# Reading a minibinder interface, swap by swap

The starting design is a 72-residue minibinder with three helices, set against a largely helical target: a CPBP family intramembrane glutamic endopeptidase from Enterococcus, or possibly one domain of it.

Target sequence: RSPQNDSVVLFSVIVIAPIREELVYRYLFLSITDSNWLKLVYGLVSTGFFFYGHSFTYGGNLYAMTQVLFLTLATTYLYVKTNNILPAIMLHSSYNLFLLSLSIAQ

Starting binder: ERRRIRRRAIEILFRLFVRMMTSDGKSPDAQAFAYLAGGPDDGHYEYTEEDARADPATLEALRLVLELQAEE

Predicted complex (target, then binder):
């Protein structure tokens, strides 16, 4: 573990990853249809993939998985409500920063 | 023009999605977070050359999507 690697990873987690994850899991899945029914269906599928990608990393930690679920619901709501990906990205970035701050404080 | 921008954005995002899914069910973004936070997997993560290539693609996709949203 090196200071240079940690700086790059920190930038990725706070800035790049929220952008990438929201674009992939919200924009890609939800922007391809105008139907509210299909948005619901695709939103559930997207949530499943997002949850899957995080479940193995967290090893079944219920607190972590619940936090991922709440983040997914909030960012999906923001994207759908505003028709703008930026609020979802900003919430995701702020959430990641908050969790890292709590982790560091321990 | 709008159709071309949208097609390019979707193409980039699908490639990023495939990359995220082929990480043995461990999202690189989730691994990076766990590494910094001291998660259950000891947070063994190193920023790779593949990560360095994916980050510019992410920013390009963001630019295209923001352009599409601005045209509405």
């Amino acid at each position: 573990r090196s200071p240079q690697n940690d700086s790059v990873v920190l930038f990725s987690v706070i800035v790049i990853a929220p952008i990438r994850e929201e674009l992939v899991y919200r924009y890609l899945f939800l922007s391809i249809t105008d139907s509210n029914w299909l948005k619901l269906v695709y939103g559930l599928v997207s949530t499943g993939f997002f949850f899957y990608g995080h479940s193995f990393t967290y090893g079944g930690n219920l607190y972590a998985m619940t936090q991922v679920l709440f983040l997914t619901l909030a960012t999906t709501y923001l994207y759908v409500k505003t028709n703008n990906i930026l609020p979802a990205i900003m919430l995701h970035s702020s959430y990641n920063l908050f969790l890292l701050s709590l982790s560091i404080a321990q | 023009e709008r159709r071309r921008i949208r097609r390019r954005a979707i193409e980039i995002l699908f490639r990023l999605f495939v990359r995220m899914m082929t990480s043995d069910g461990k999202s690189p973004d989730a691994q990076a977070f766990a590494y910094l936070a001291g998660g259950p997997d000891d947070g063994h993560y190193e920023y790779t050359e593949e990560d360095a290539r994916a980050d510019p693609a992410t920013l390009e996709a963001l630019r295209l999507v923001l352009e599409l949203q601005a045209e509405e």

The binder's first helix lies along the target's V24, L28 and F49, its second along V9, V13 and L100, and its third along I16, I19 and L23. Amid these nonpolar surfaces, the target's R20 forms salt bridges with the binder's D29 and D55.

All structures and binding effects here are computed predictions rather than measurements. Each round makes swaps in the baseline, the best binder so far.

## Round 1: I10T

What happens when a first-helix isoleucine becomes threonine?

Prediction: The modelled interaction gets weaker. The binder's I10 rests against the target's L28, whereas T10 finds no lasting partner. A shorter, more polar side chain probably covers that leucine less well.

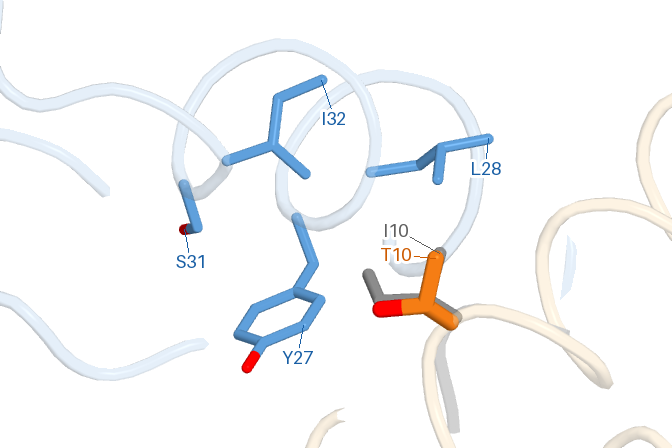
The I10T swap beside target Y27, L28, S31 and I32, with the old side chain gray, the new one orange and target residues blue. Each close-up shows one of several predicted models, with close polar atoms joined by dashes; the description keeps to bonds found in a majority of the models.

## Round 2: M20D

How does aspartate compare with methionine late in the first helix?

Prediction: Predicted affinity is higher, and M20D enters the baseline. Methionine lies against the target's R20, V24 and Y25; aspartate instead hydrogen-bonds to Y25. The binder's M21 also reaches target Y52, and its G25 gains backbone bonds to target F56 and T57. A polar partner for the tyrosine may suit this spot better than nonpolar bulk.

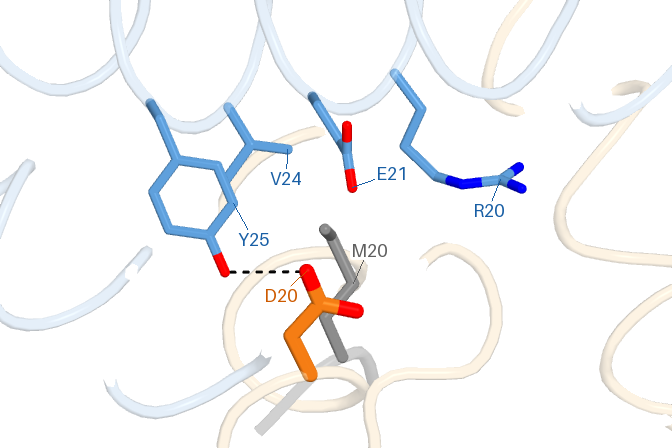
M20D with target R20, E21, V24 and Y25.

## Round 3: A37L

What does a larger side chain do at the end of the second helix?

Prediction: A37L is predicted to weaken binding. Leucine meets the target's A64 and L99, but alanine's backbone hydrogen bond to target S103 disappears, as do the new bonds from binder G25. The added bulk seems to shift how the binder sits.

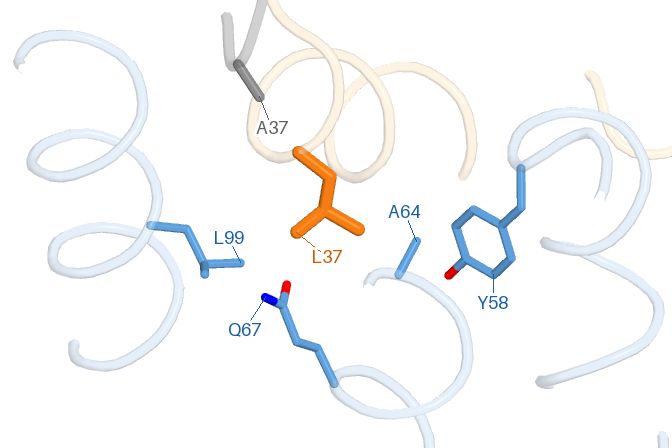
A37L, with the old binder overlaid on the new pose, near target Y58, A64, Q67 and L99.

## Round 4: K26G+E72Q

What follows from removing a charge in the first loop and another at the tail?

Prediction: The pair is predicted to strengthen binding and joins the baseline. Lysine leans on the target's F56, which glycine only grazes, while binder position 72 stays loosely beside target N83. The binder's Y45 gains a backbone hydrogen bond to target N5, and bonds around the first loop rearrange. Glycine may let that loop relax, but neither swap is tested alone.

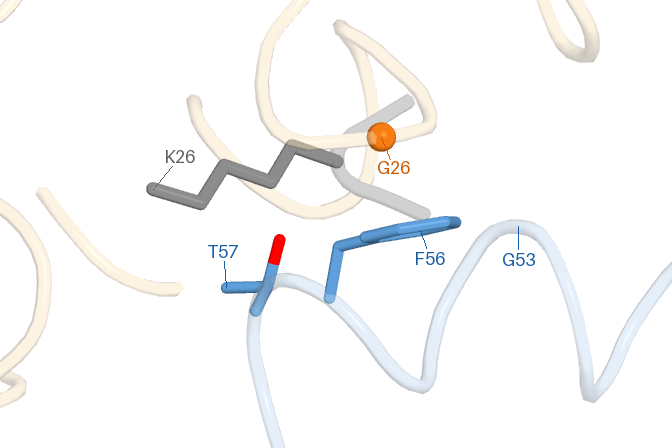
K26G with target G53, F56 and T57.

## Round 5: Q31R

Does adding a positive charge to the second helix matter?

Prediction: Predicted affinity is essentially unchanged, so the baseline stands. Glutamine and arginine both merely brush the target's T57, and the charge finds no partner.

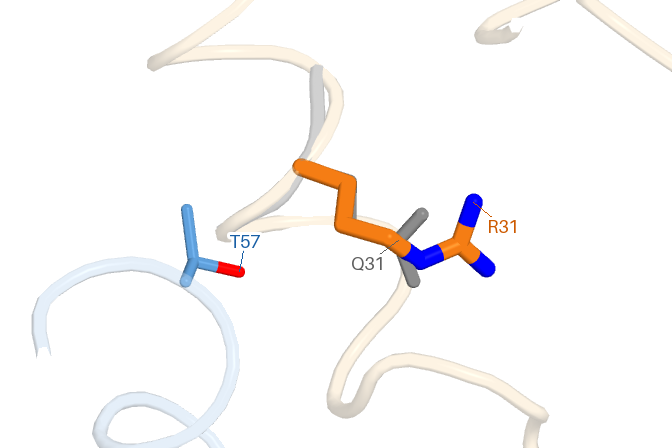
Q31R with target T57.

## Round 6: D29Y

How does tyrosine fare in place of a second-helix aspartate?

Prediction: This variant is predicted to bind more weakly. The binder's D29 forms a salt bridge with target R20, despite lying near the like-charged target E21. Tyrosine contacts the target's I16, A17 and R20 but cannot pair charges. Binder D20 picks up a bridge to R20, apparently without making up the loss.

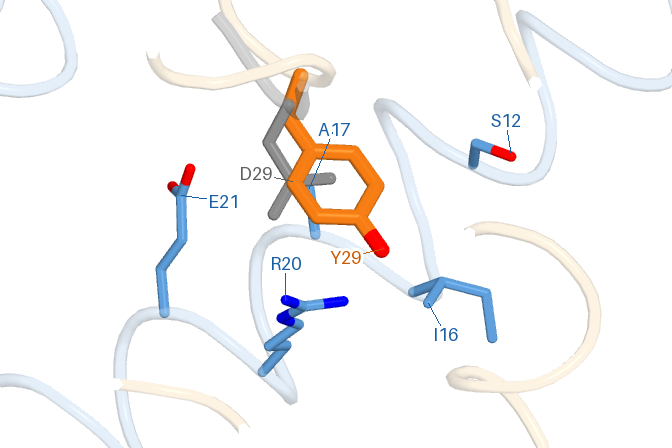
D29Y with target S12, I16, A17, R20 and E21.

## Round 7: F17S+A37S

What comes of placing a serine in each of the first two helices?

Prediction: Predicted affinity is lower. The binder's F17 nestles among the target's V24, Y25, F29 and F49, a cluster serine is too small to fill. Binder S37 also lacks the backbone bond to target S103. Losing the ring is a plausible cause, though either swap could contribute.

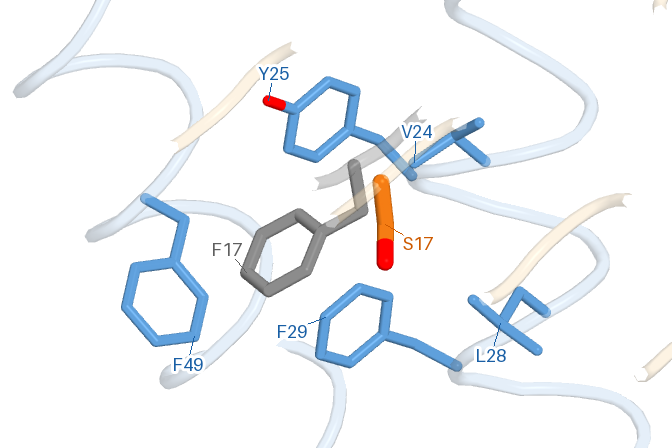
F17S with target V24, Y25, L28, F29 and F49.

## Round 8: S27T+Y47M+L62A

What do two loop swaps and a shortened third-helix side chain do together?

Prediction: The modelled interaction gets much weaker. Binder T27 keeps serine's backbone bond to target G53 and adds contact with H54. M47, however, loses tyrosine's hold on the target's N5 and V8, and A62 scarcely reaches target I19, which leucine covers. The bridge from binder D29 to target R20 also breaks, so the cost may be spread over several sites.

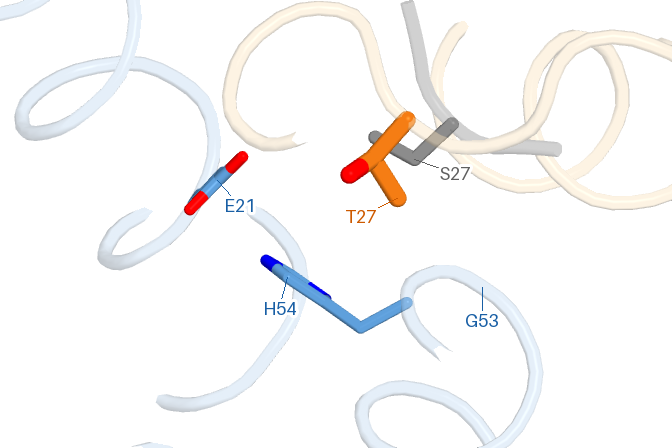
S27T with target E21, G53 and H54.

## Round 9: Q31R+H44E+E46V

What if the arginine swap returns alongside two changes in the long loop?

Prediction: This design is predicted to bind more tightly and becomes the baseline. Binder R31 still skims target T57, E44 gives up histidine's contact with target R1, and V46 stays at the fringe of target N5. These contacts do not explain the gain. Since Q31R alone changes little, the loop swaps or the combination presumably matter.

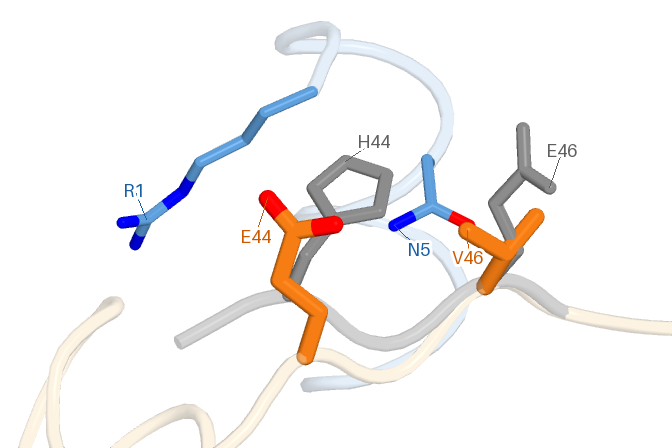
E46V and H44E with target R1 and N5.

## Round 10: A30G+A37Y+V65F

How does the binder respond to a glycine and two aromatic rings?

Prediction: Predicted affinity is far lower. Binder G30 trades contact with target H54 for a backbone bond to T57, and Y37 loses the bond to target S103. F65 adds target I85 to valine's partners, L23 and Y27, while binder Q69 loses its bond to the I85 backbone. Crowding is possible, and glycine tends to destabilize helices, but the effects cannot be separated.

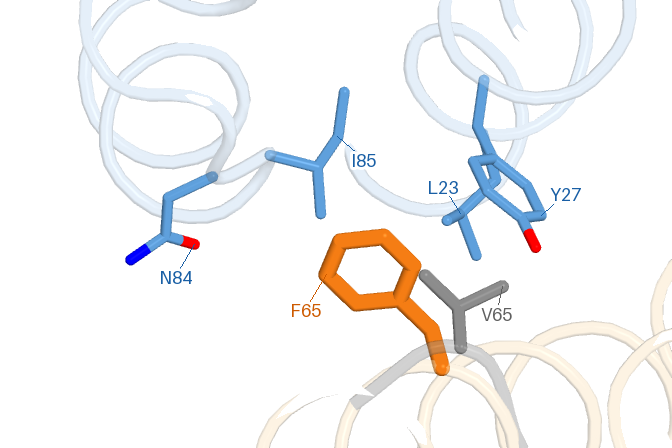
V65F with target L23, Y27, N84 and I85.

## Round 11: L66M

What changes when methionine replaces a third-helix leucine?

Prediction: The modelled interaction stays about as strong, and the baseline keeps leucine. Both side chains rest on the target's L86, which seems to accept either nonpolar shape.

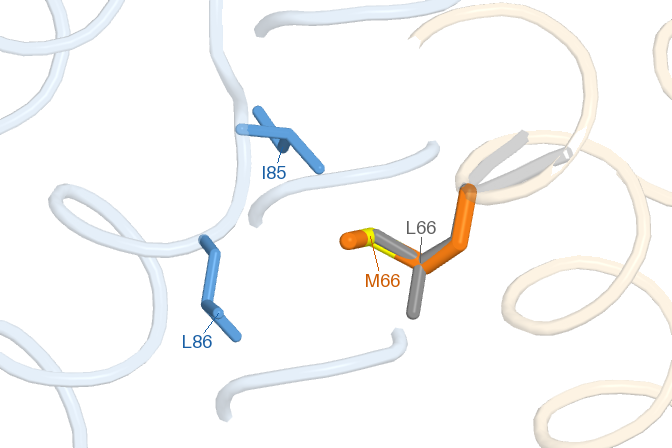
L66M with target I85 and L86.

## Round 12: Y35R+V65Q

What is the effect of more polar side chains on the second and third helices?

Prediction: Together they are predicted to weaken binding sharply. Binder R35 replaces tyrosine's hydrogen bond to target D6 with a salt bridge and also bonds to the target's Q4 backbone. Q65 puts a polar amide against the target's L23, Y27 and I85, a likely mismatch. Binder D20 also loses its bond to target Y25. A new salt bridge does not guarantee a better interface.

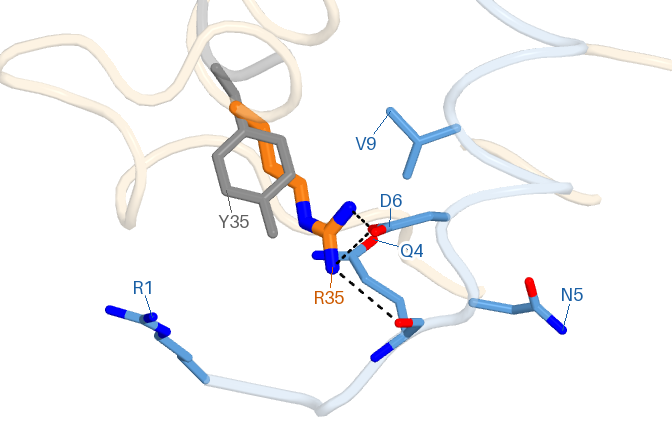
Y35R with target R1, Q4, N5, D6 and V9.

## Round 13: R6P

What does proline do early in the first helix?

Prediction: Predicted affinity hardly moves, and the swap is not kept. By now the binder's R6 only grazes the target's S31 and I32, so proline has little to forfeit. Elsewhere, binder I5 gains contact with target Y27 and S31 while binder I10 leaves target L28, changes that may offset each other.

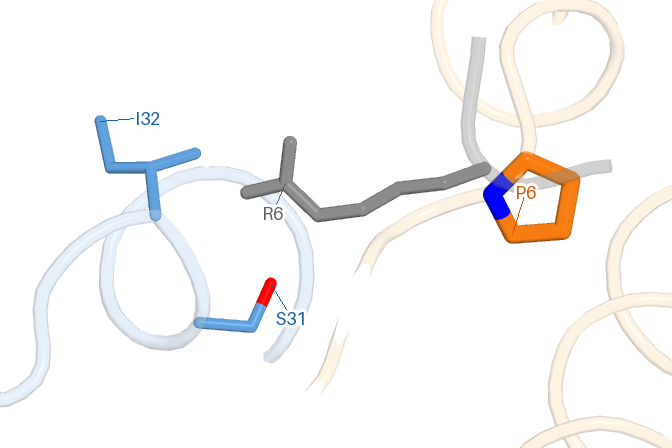
R6P with target S31 and I32.

## Round 14: R19L+L36F+Q69H

What results from one swap in each helix?

Prediction: The variant is predicted to bind much more weakly. Binder L19 removes a positive charge near target R20, and H69 keeps the bond to the target's I85 backbone but not to N84. F36 retains leucine's partners V9, L10 and L100 on the target, yet loses V13. Binder D29 again loses its bridge to R20, which may outweigh any relief from repulsion.

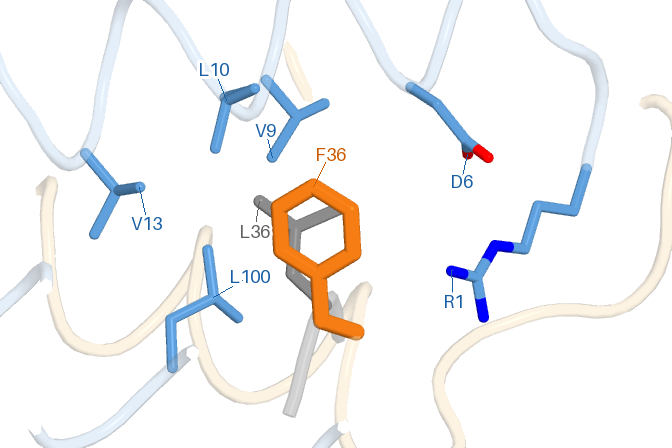
L36F with target R1, D6, V9, L10, V13 and L100.

## Round 15: G26A+A37L+P40D

How does the leucine swap fare when combined with two loop changes?

Prediction: The modelled interaction gets far weaker. Binder A26 stays marginal near target F56, and position 40 has no stable partner either way. L37 touches target L100 but again lacks the S103 bond. That echoes A37L alone, although the other swaps may add to the cost by altering loop shape.

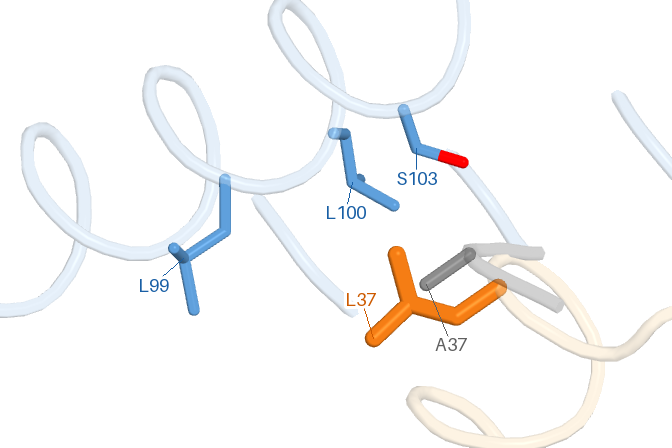
A37L with target L99, L100 and S103.

## Round 16: F17W

What happens when a first-helix phenylalanine grows into tryptophan?

Prediction: Predicted affinity is about the same, so phenylalanine stays. Both rings engage the target's V24, Y25, F29 and F49. The site appears to accommodate the larger ring without rewarding it.

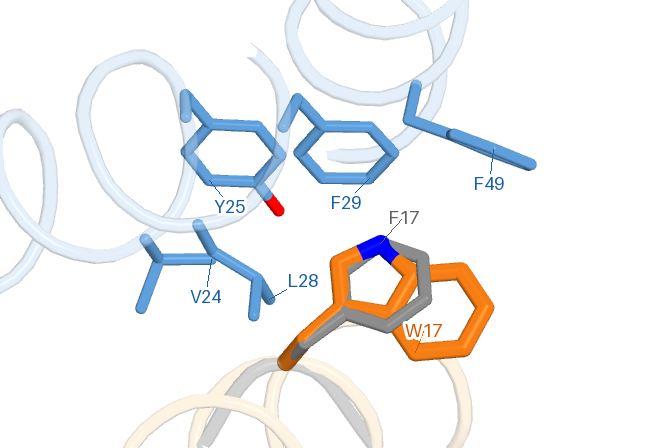
F17W with target V24, Y25, L28, F29 and F49.

## The resulting design

The best design comes from round 9 and carries M20D+K26G+Q31R+H44E+E46V+E72Q. It is predicted to bind far more tightly than the starting binder, with a confidently modelled interface.

Final binder: ERRRIRRRAIEILFRLFVRDMTSDGGSPDARAFAYLAGGPDDGEYVYTEEDARADPATLEALRLVLELQAEQ

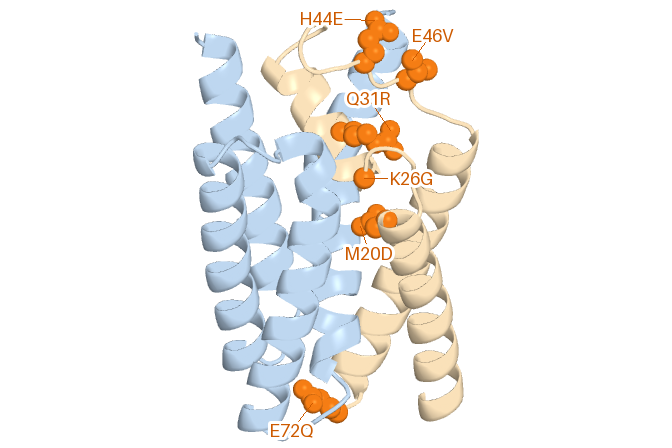
The whole final complex, with the target pale blue, the binder pale orange and side chains that differ from the start as orange spheres.

## What this target wants

The predictions favor nonpolar coverage from all three binder helices. On the first, that means isoleucine at 10 against target L28 and an aromatic ring at 17 in the cluster around target F49. On the second, F33 and L36 cover target V13 and L100. On the third, L62 and V65 meet target I19 and L23, with leucine or methionine at 66 against L86. Support for L36, L62 and V65 comes from combined swaps, and F33 is never varied.

At the polar sites, the predictions favor binder aspartates at 20, bonding to target Y25, and at 29, joining D55 around target R20. Alanine at binder 37 preserves the backbone bond to target S103, which every replacement tried loses. The retained loop and tail swaps are favored only as groups, while binder positions 6 and 31 look tolerant.

The predictions argue against small polar residues on the nonpolar patches, extra bulk at binder 37, and new contacts that come at the expense of the salt bridge between binder D29 and target R20.